Scientist: The target is a bacterial CBS domain-containing protein, with this sequence: MKVADMMTENPSTIEPNDTIGQADEIMNQEDIRQLPVVEGTELVGIITDRDIRSFLSGRLFGTPEEREKAMNTKVATVMTSKPVSLSPDDELRDALELLIEEKVGGIPVVDEEERLVGIITYVDMLRHFLERWQGE

The starting design is a helical minibinder of 69 residues: MSKVKKIAKKLKKNPKLMRKVAEKVAKKLLNGESFTDEDRDEILALFYLAYIGGSKEADRIIKEALRRQ

The predicted pose of the binder on its target:
Amino acid sequence: MKVADMMTENPSTIEPNDTIGQADEIMNQEDIRQLPVVEGTELVGIITDRDIRSFLSGRLFGTPEEREKAMNTKVATVMTSKPVSLSPDDELRDALELLIEEKVGGIPVVDEEERLVGIITYVDMLRHFLERWQGE
Amino acid sequence: MSKVKKIAKKLKKNPKLMRKVAEKVAKKLLNGESFTDEDRDEILALFYLAYIGGSKEADRIIKEALRRQ
């Protein structure tokens, strides 16, 4: 079974020059914990709710202006550059081993030109198996 | 050995516990509840047993837990 069979296609994304406030808003509205960071279609990073929370925790006691400035921090400043990624043609086994080893909730999927084509998460895998098992 | 693989080993030795974990995960998923980091590790452990480890018992337990929800 291939990564392409289970991945979420066309995932929500954010750009390096967007703000962490915008990233947080997307994550809350869509109930997701990570966003691939793209320039155009090219994967350049990944940012998580944990990354944002960790960055903000050092700035909780500032003035309202300081807190607003923190939320206007660029995604590029907080994101993980050059994230681990998968190919659509990789096996589901490889995705599962990476999820286990990297202690992450999802792994971006890129094509041969490093363009983002999807994301595979442990929740998406669980939903896929739920649908399959109910159909049996 | 990773934390997920340690959990997997524990669950493999205790099918009753594995069933309880699978039922908890299935219930949270179908109710739309958020997963904690502990939930993630347990979900990955179940997948490790069923999909990588080839455990037919784990596969059956997970299937039964999901169907009962």

What is the site like?

Colleague: It is mostly helical. Target Leu92, Leu96, Leu99 and Ile100 form one hydrophobic stretch, and Tyr122, Leu126, Phe129 and Trp133 lie along another, with charged residues such as Arg33, Arg50 and Glu97 nearby. All structures and binding effects here are computed, and would take experiments to confirm.

Scientist: With the starting design as the baseline, what happens on mutating binder leucine 44 to proline and phenylalanine 47 to arginine?

Colleague: Predicted binding is greatly reduced. In the baseline, Leu44 touches target Leu99, Ile100 and Tyr122, while Phe47 meets target Leu96, Met125, Leu126 and Phe129. The mutant cannot be placed reliably. Proline may disrupt the binder's third helix and arginine may bury a charge, but their effects cannot be separated.

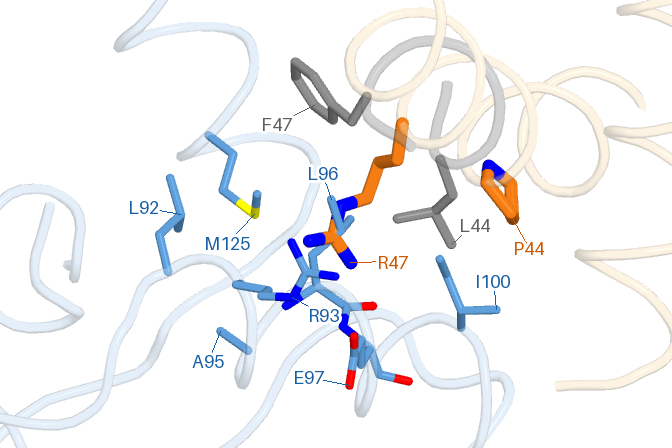
Leucine 44 to proline and phenylalanine 47 to arginine, overlaid on the baseline pose, with old side chains gray, new ones orange and target residues, including Leu96, Ile100 and Met125, blue. Dashes in these pictures mark polar contacts in a single prediction; only those that persist from model to model count as bonds in the text.

Scientist: What about phenylalanine 35 to leucine, in a binder loop?

Colleague: That mutant ranks worse. Phe35 lies against target Tyr122, Val123 and Leu126, and its backbone hydrogen-bonds to target Arg33. Leucine keeps only Tyr122. The broad ring probably covers this patch better, and new contacts elsewhere do not compensate.

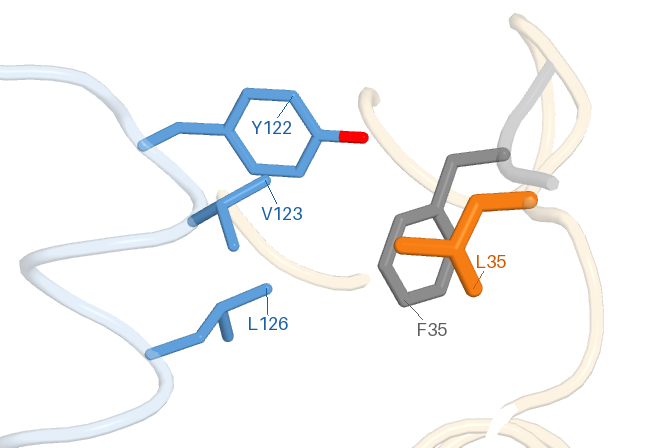
Phenylalanine 35 to leucine, beside target Tyr122, Val123 and Leu126.

Scientist: And phenylalanine 47 to histidine?

Colleague: Predicted affinity decreases. Histidine gives up target Leu126, although it reaches target Trp133 and hydrogen-bonds to His128. That bond may not repay the cost of putting a polar ring among hydrophobic side chains.

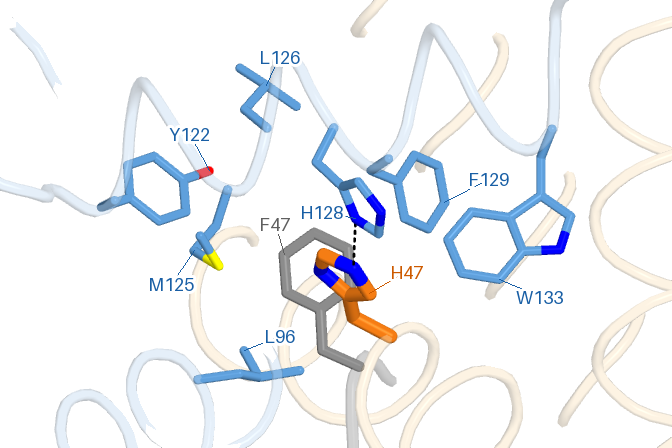
Phenylalanine 47 to histidine, with target Leu96, His128, Phe129 and Trp133.

Scientist: How does leucine 29 to phenylalanine fare with tyrosine 51 to phenylalanine?

Colleague: Predicted binding is improved, and this mutant becomes the baseline. On the binder's second helix, Phe29 keeps target Leu126 and Leu130 and adds Arg127. On the third, Phe51 stays against target Phe129 but loses Leu92. Wider coverage at 29 or shedding a hydroxyl at 51 could each be responsible.

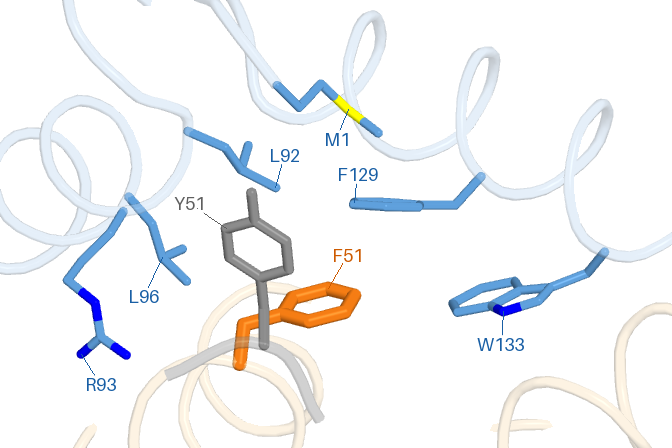
Tyrosine 51 to phenylalanine, near target Leu92, Leu96 and Phe129.

Scientist: What does arginine 40 to histidine do, on the third helix?

Colleague: Computed binding goes down sharply. Arg40 rests on target Tyr122, despite the like charge of target Arg50 nearby. Histidine keeps Tyr122 and hydrogen-bonds to it, but binder Phe35 loses target Val123, and binder Val25 loses target Leu126. The long arginine may help seat this whole region.

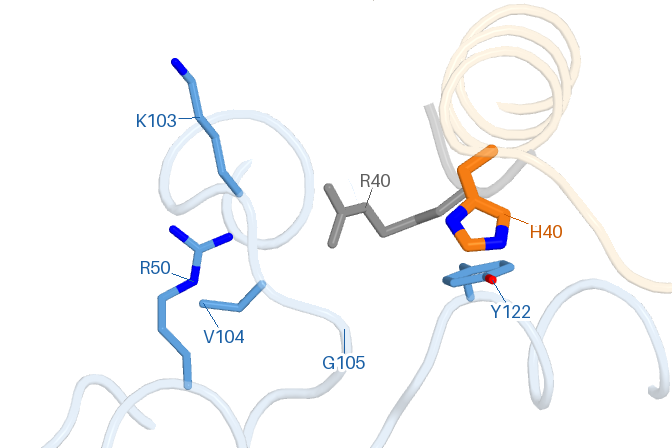
Arginine 40 to histidine, with target Arg50, Lys103 and Tyr122.

Scientist: And isoleucine 43 to glutamine, a turn further along?

Colleague: It ranks far worse. Ile43 sits against target Tyr122, and with glutamine no dependable arrangement of the complex emerges. A polar amide presumably suits this hydrophobic spot poorly.

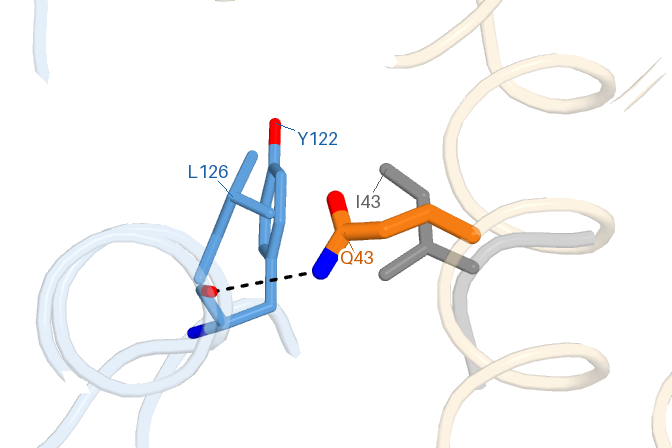
Isoleucine 43 to glutamine, near target Tyr122 and Leu126.

Scientist: Suppose phenylalanine 35 to aspartate comes with leucine 44 to tyrosine?

Colleague: Predicted affinity decreases steeply. Asp35 trades the ring's packing for a salt bridge to target Arg33, and lies near the like-charged target Asp49. Tyr44 keeps leucine's partners, adds target Leu96 and hydrogen-bonds to the backbone of target Val104. Meanwhile binder Phe29 loses target Arg127 and Leu130. Lost packing seems to outweigh the new polar bonds, though either mutation could be the cause.

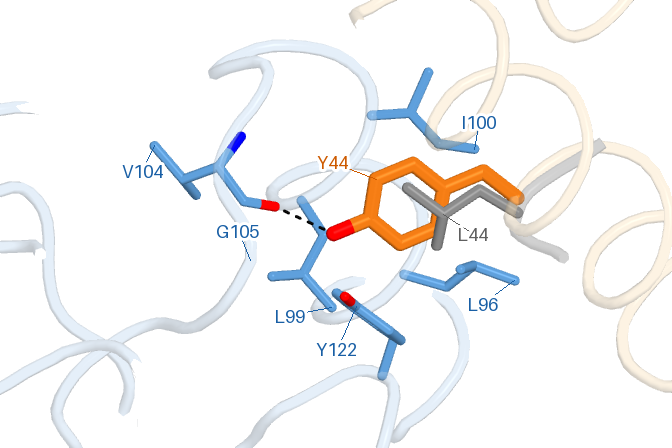
Leucine 44 to tyrosine, among target Leu99, Ile100, Val104 and Tyr122.

Scientist: What about lysine 63 to arginine, on the fourth helix?

Colleague: Predicted binding is essentially unchanged, so lysine stays. Both long, positive side chains lean on target Trp133, apparently doing the same job.

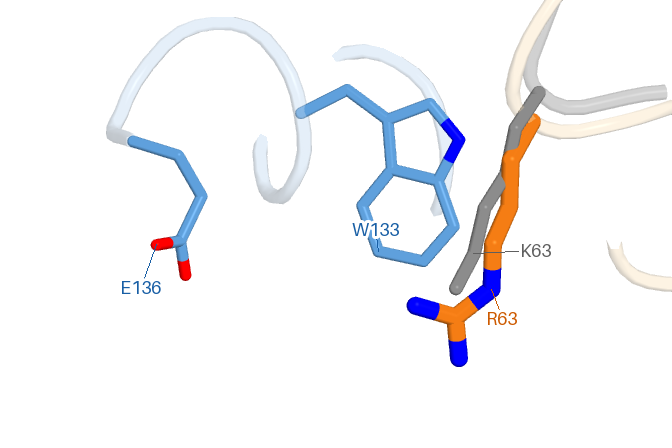
Lysine 63 to arginine, beside target Trp133 and Glu136.

Scientist: On that same helix, leucine 66 to glutamate with arginine 67 to methionine?

Colleague: Computed binding goes down. Leu66 nestles against target Leu130 and Trp133, whereas glutamate only grazes target Met1, Phe129 and Arg132. Arg67 has only a light touch on the target, and methionine makes no lasting contact. Losing leucine's packing is the likelier cause, but it is not isolated.

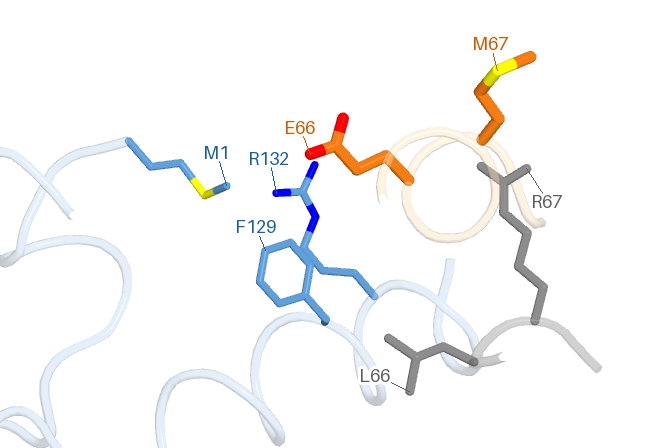
Leucine 66 to glutamate and arginine 67 to methionine, with the old binder overlaid on the new pose near target Met1, Phe129 and Arg132.

Scientist: How about phenylalanine 47 to leucine?

Colleague: Predicted affinity increases, and Leu47 joins the baseline. It retains target Leu96, Met125 and Phe129 while releasing Leu126. Elsewhere, binder Lys5 gains a salt bridge to target Glu97, and binder Asp59 a hydrogen bond to target Trp133. A smaller side chain that is still nonpolar may let the helices settle more comfortably.

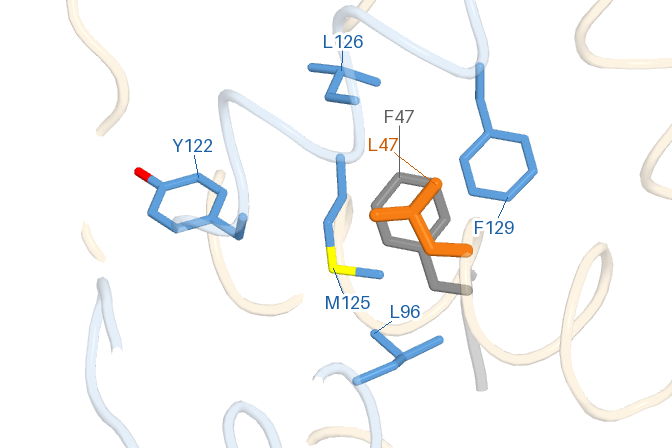
Phenylalanine 47 to leucine, among target Leu96, Met125 and Phe129.

Scientist: And leucine 44 to tryptophan?

Colleague: Predicted binding is severely reduced. Leucine fits among target Leu99, Ile100 and Tyr122, while the mutant's position on the target is uncertain. The double ring is probably too bulky for that space.

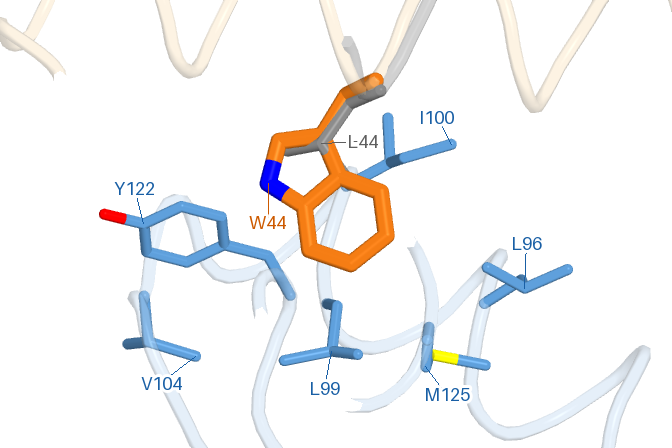
Leucine 44 to tryptophan, with target Leu99, Ile100 and Tyr122.

Scientist: What comes of valine 4 to isoleucine, on the first helix, plus isoleucine 43 to leucine?

Colleague: The pair ranks far worse. Residue 4 still touches target Ile100, and residue 43 still touches target Tyr122 and Leu126, so their own contacts do not explain it. The Lys5 salt bridge disappears, along with some packing by binder Val25 and Phe35, which suggests that altered side-chain shape shifts the binder.

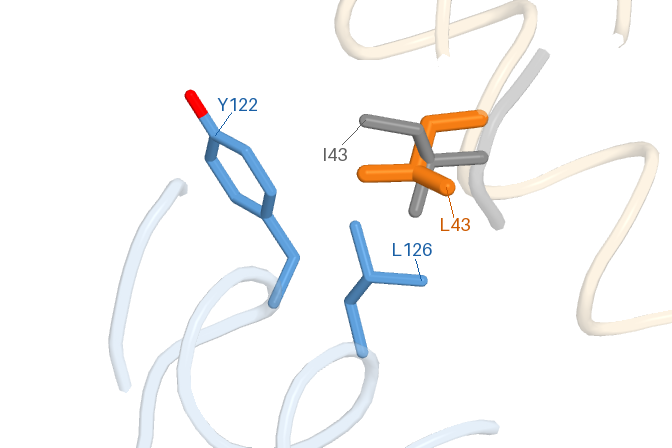
Isoleucine 43 to leucine, beside target Tyr122 and Leu126.

Scientist: What about arginine 40 to asparagine with alanine 50 to glycine?

Colleague: Computed binding goes down a long way. Like histidine, Asn40 adds a hydrogen bond to target Tyr122, yet binder Phe35 loses target Tyr122 and Val123. Residue 50 only brushes the target before and after, but glycine could loosen the third helix. Both mutations may contribute.

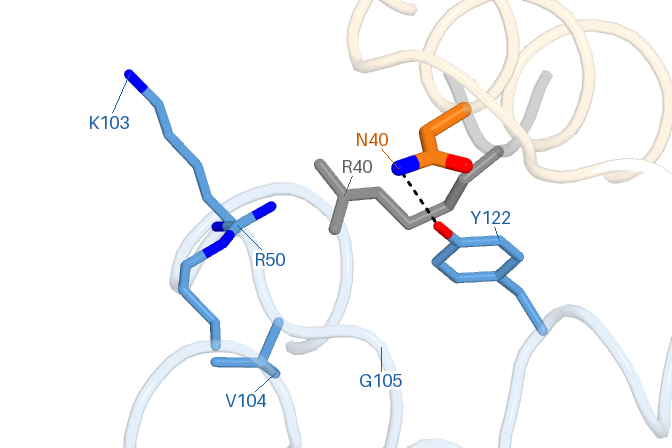
Arginine 40 to asparagine, near target Arg50, Lys103 and Tyr122.

Scientist: And tyrosine 48 to phenylalanine, also on the third helix?

Colleague: It ranks about the same, and the baseline keeps tyrosine. Either ring lies on target Ile100, so the hydroxyl appears to matter little.

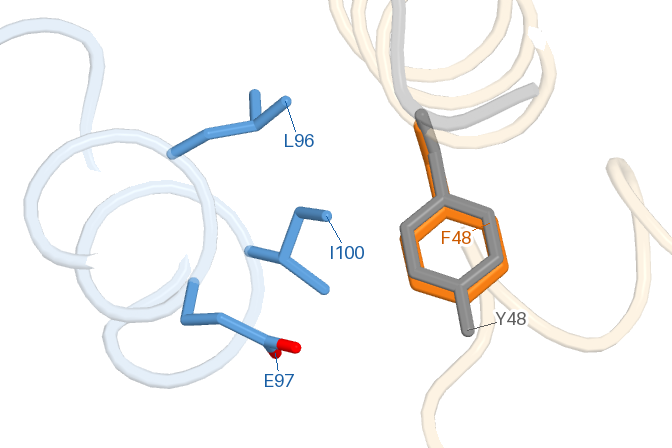
Tyrosine 48 to phenylalanine, with target Leu96, Glu97 and Ile100.

Scientist: How does phenylalanine 51 to leucine do alongside isoleucine 52 to serine?

Colleague: Predicted affinity holds roughly level, and neither is kept. Leu51 reaches target Leu92, Leu96 and Phe129, as the ring does in the current baseline. Serine lets go of isoleucine's target partners, Arg93, Leu96 and Glu97. That suggests a large side chain at 52 is dispensable, unless the mutations offset each other.

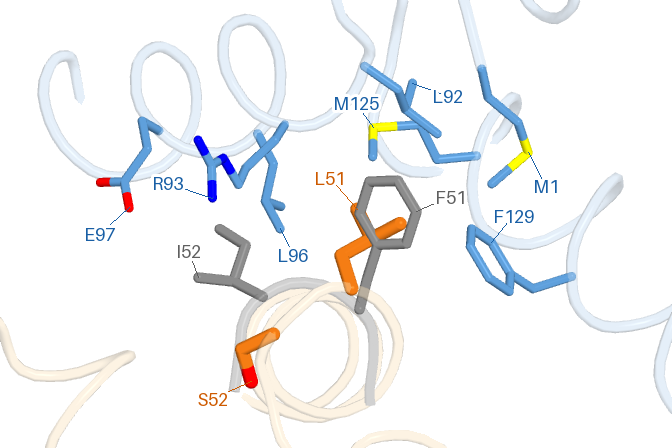
Phenylalanine 51 to leucine and isoleucine 52 to serine, near target Leu92, Arg93, Leu96 and Phe129.

Scientist: What if isoleucine 43 to leucine is paired with leucine 44 to tyrosine?

Colleague: Predicted binding is strongly reduced. Both positions keep their partners, and Tyr44 again bonds to the backbone of target Val104. But binder Phe29 again loses target Arg127 and Leu130. Tyrosine may wedge the binder away there, although Leu43 also appears in another poorly ranked mutant, and neither is seen alone.

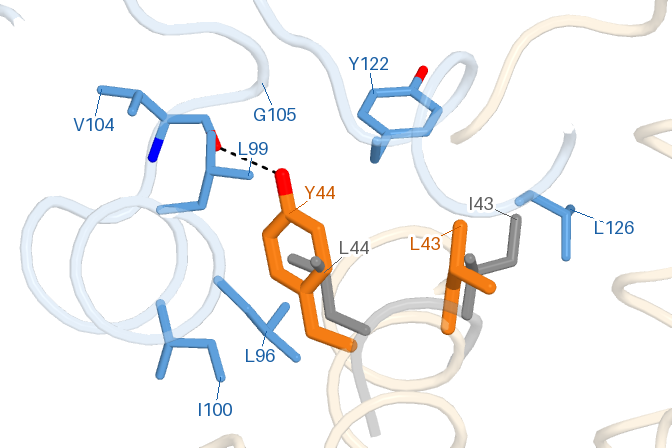
Isoleucine 43 to leucine and leucine 44 to tyrosine, with target Ile100, Val104, Tyr122 and Leu126.

Scientist: And phenylalanine 51 to leucine with aspartate 59 to phenylalanine?

Colleague: Computed binding is about unchanged, so the baseline stands. Leu51 keeps target Leu92 and Phe129 but drops Leu96. On the fourth helix, Asp59 hydrogen-bonds to target Trp133 while lying near the negative target Glu136. Phenylalanine instead packs against target Phe129 and Trp133. Gains and losses may cancel.

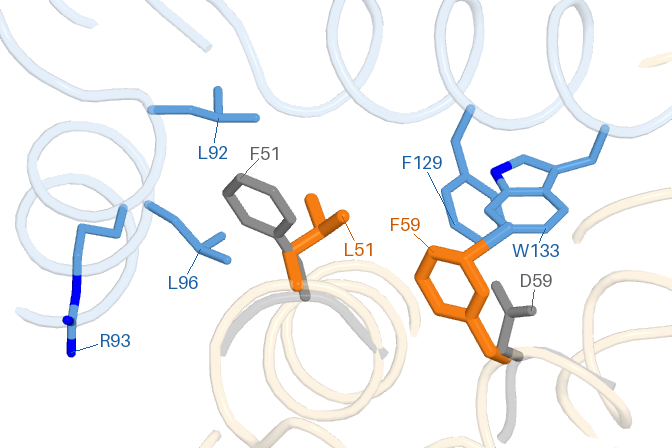
Phenylalanine 51 to leucine and aspartate 59 to phenylalanine, beside target Leu92, Phe129 and Trp133.

Scientist: What about isoleucine 52 to valine with aspartate 59 to leucine?

Colleague: This mutant ranks better, and both mutations are carried forward. Val52 keeps target Arg93 and Leu96 but leaves Glu97. Leu59 rests on target Trp133, without aspartate's hydrogen bond or its like charge near target Glu136. Relief of that repulsion is plausible, but the Phe59 mutant removes it too without a gain, so leucine's shape or the valine may matter.

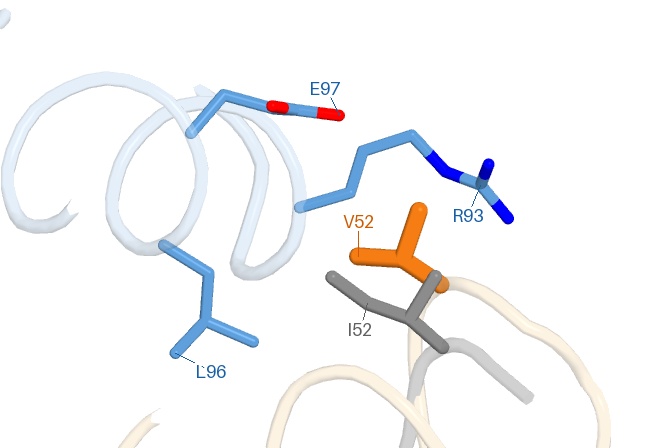
Isoleucine 52 to valine, with target Arg93, Leu96 and Glu97.

Scientist: Which design comes out best overall?

Colleague: That one, which ranks far better than the start and has a confidently predicted interface. It combines leucine 29 to phenylalanine, phenylalanine 47 to leucine, tyrosine 51 to phenylalanine, isoleucine 52 to valine and aspartate 59 to leucine.

Its sequence is: MSKVKKIAKKLKKNPKLMRKVAEKVAKKFLNGESFTDEDRDEILALLYLAFVGGSKEALRIIKEALRRQ

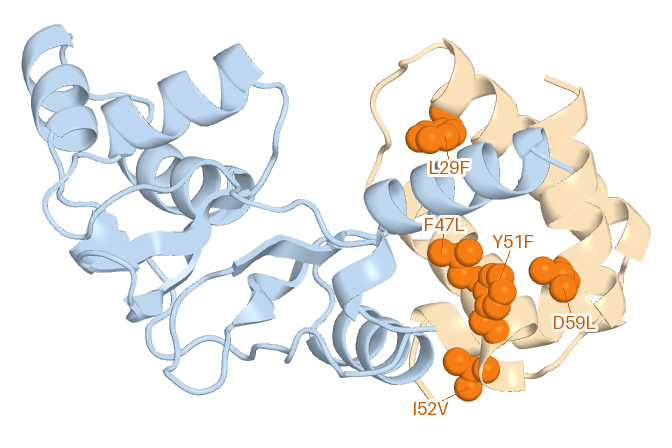
The whole final complex, with the target pale blue, the binder pale orange and side chains that differ from the start as orange spheres.

Scientist: So what does this target want from a binder?

Colleague: The predictions favor a closely fitting hydrophobic face on the binder's third helix. Ile43 meets target Tyr122 and Leu126, Leu44 sits among target Leu99, Ile100 and Tyr122, and Leu47 meets target Leu96, Met125 and Phe129. Medium-sized aliphatic side chains do best there. Beside them, the favored binder residues are an aromatic Phe35 and a long Arg40, both on target Tyr122.

Further out, the best design covers target Leu130 with Phe29, target Phe129 with Phe51, and target Trp133 with Leu59 and Leu66, though the evidence for these comes from paired mutations. Binder positions 48, 51, 52 and 63 appear more forgiving.

The predictions argue against polar side chains at 43 and 47, bulky rings at 44, shorter residues at 35 and 40, and probably proline or glycine within the third helix. Even leucine at 43 deserves caution. A new hydrogen bond or salt bridge is not enough to improve predicted binding in these mutants when the surrounding hydrophobic fit suffers.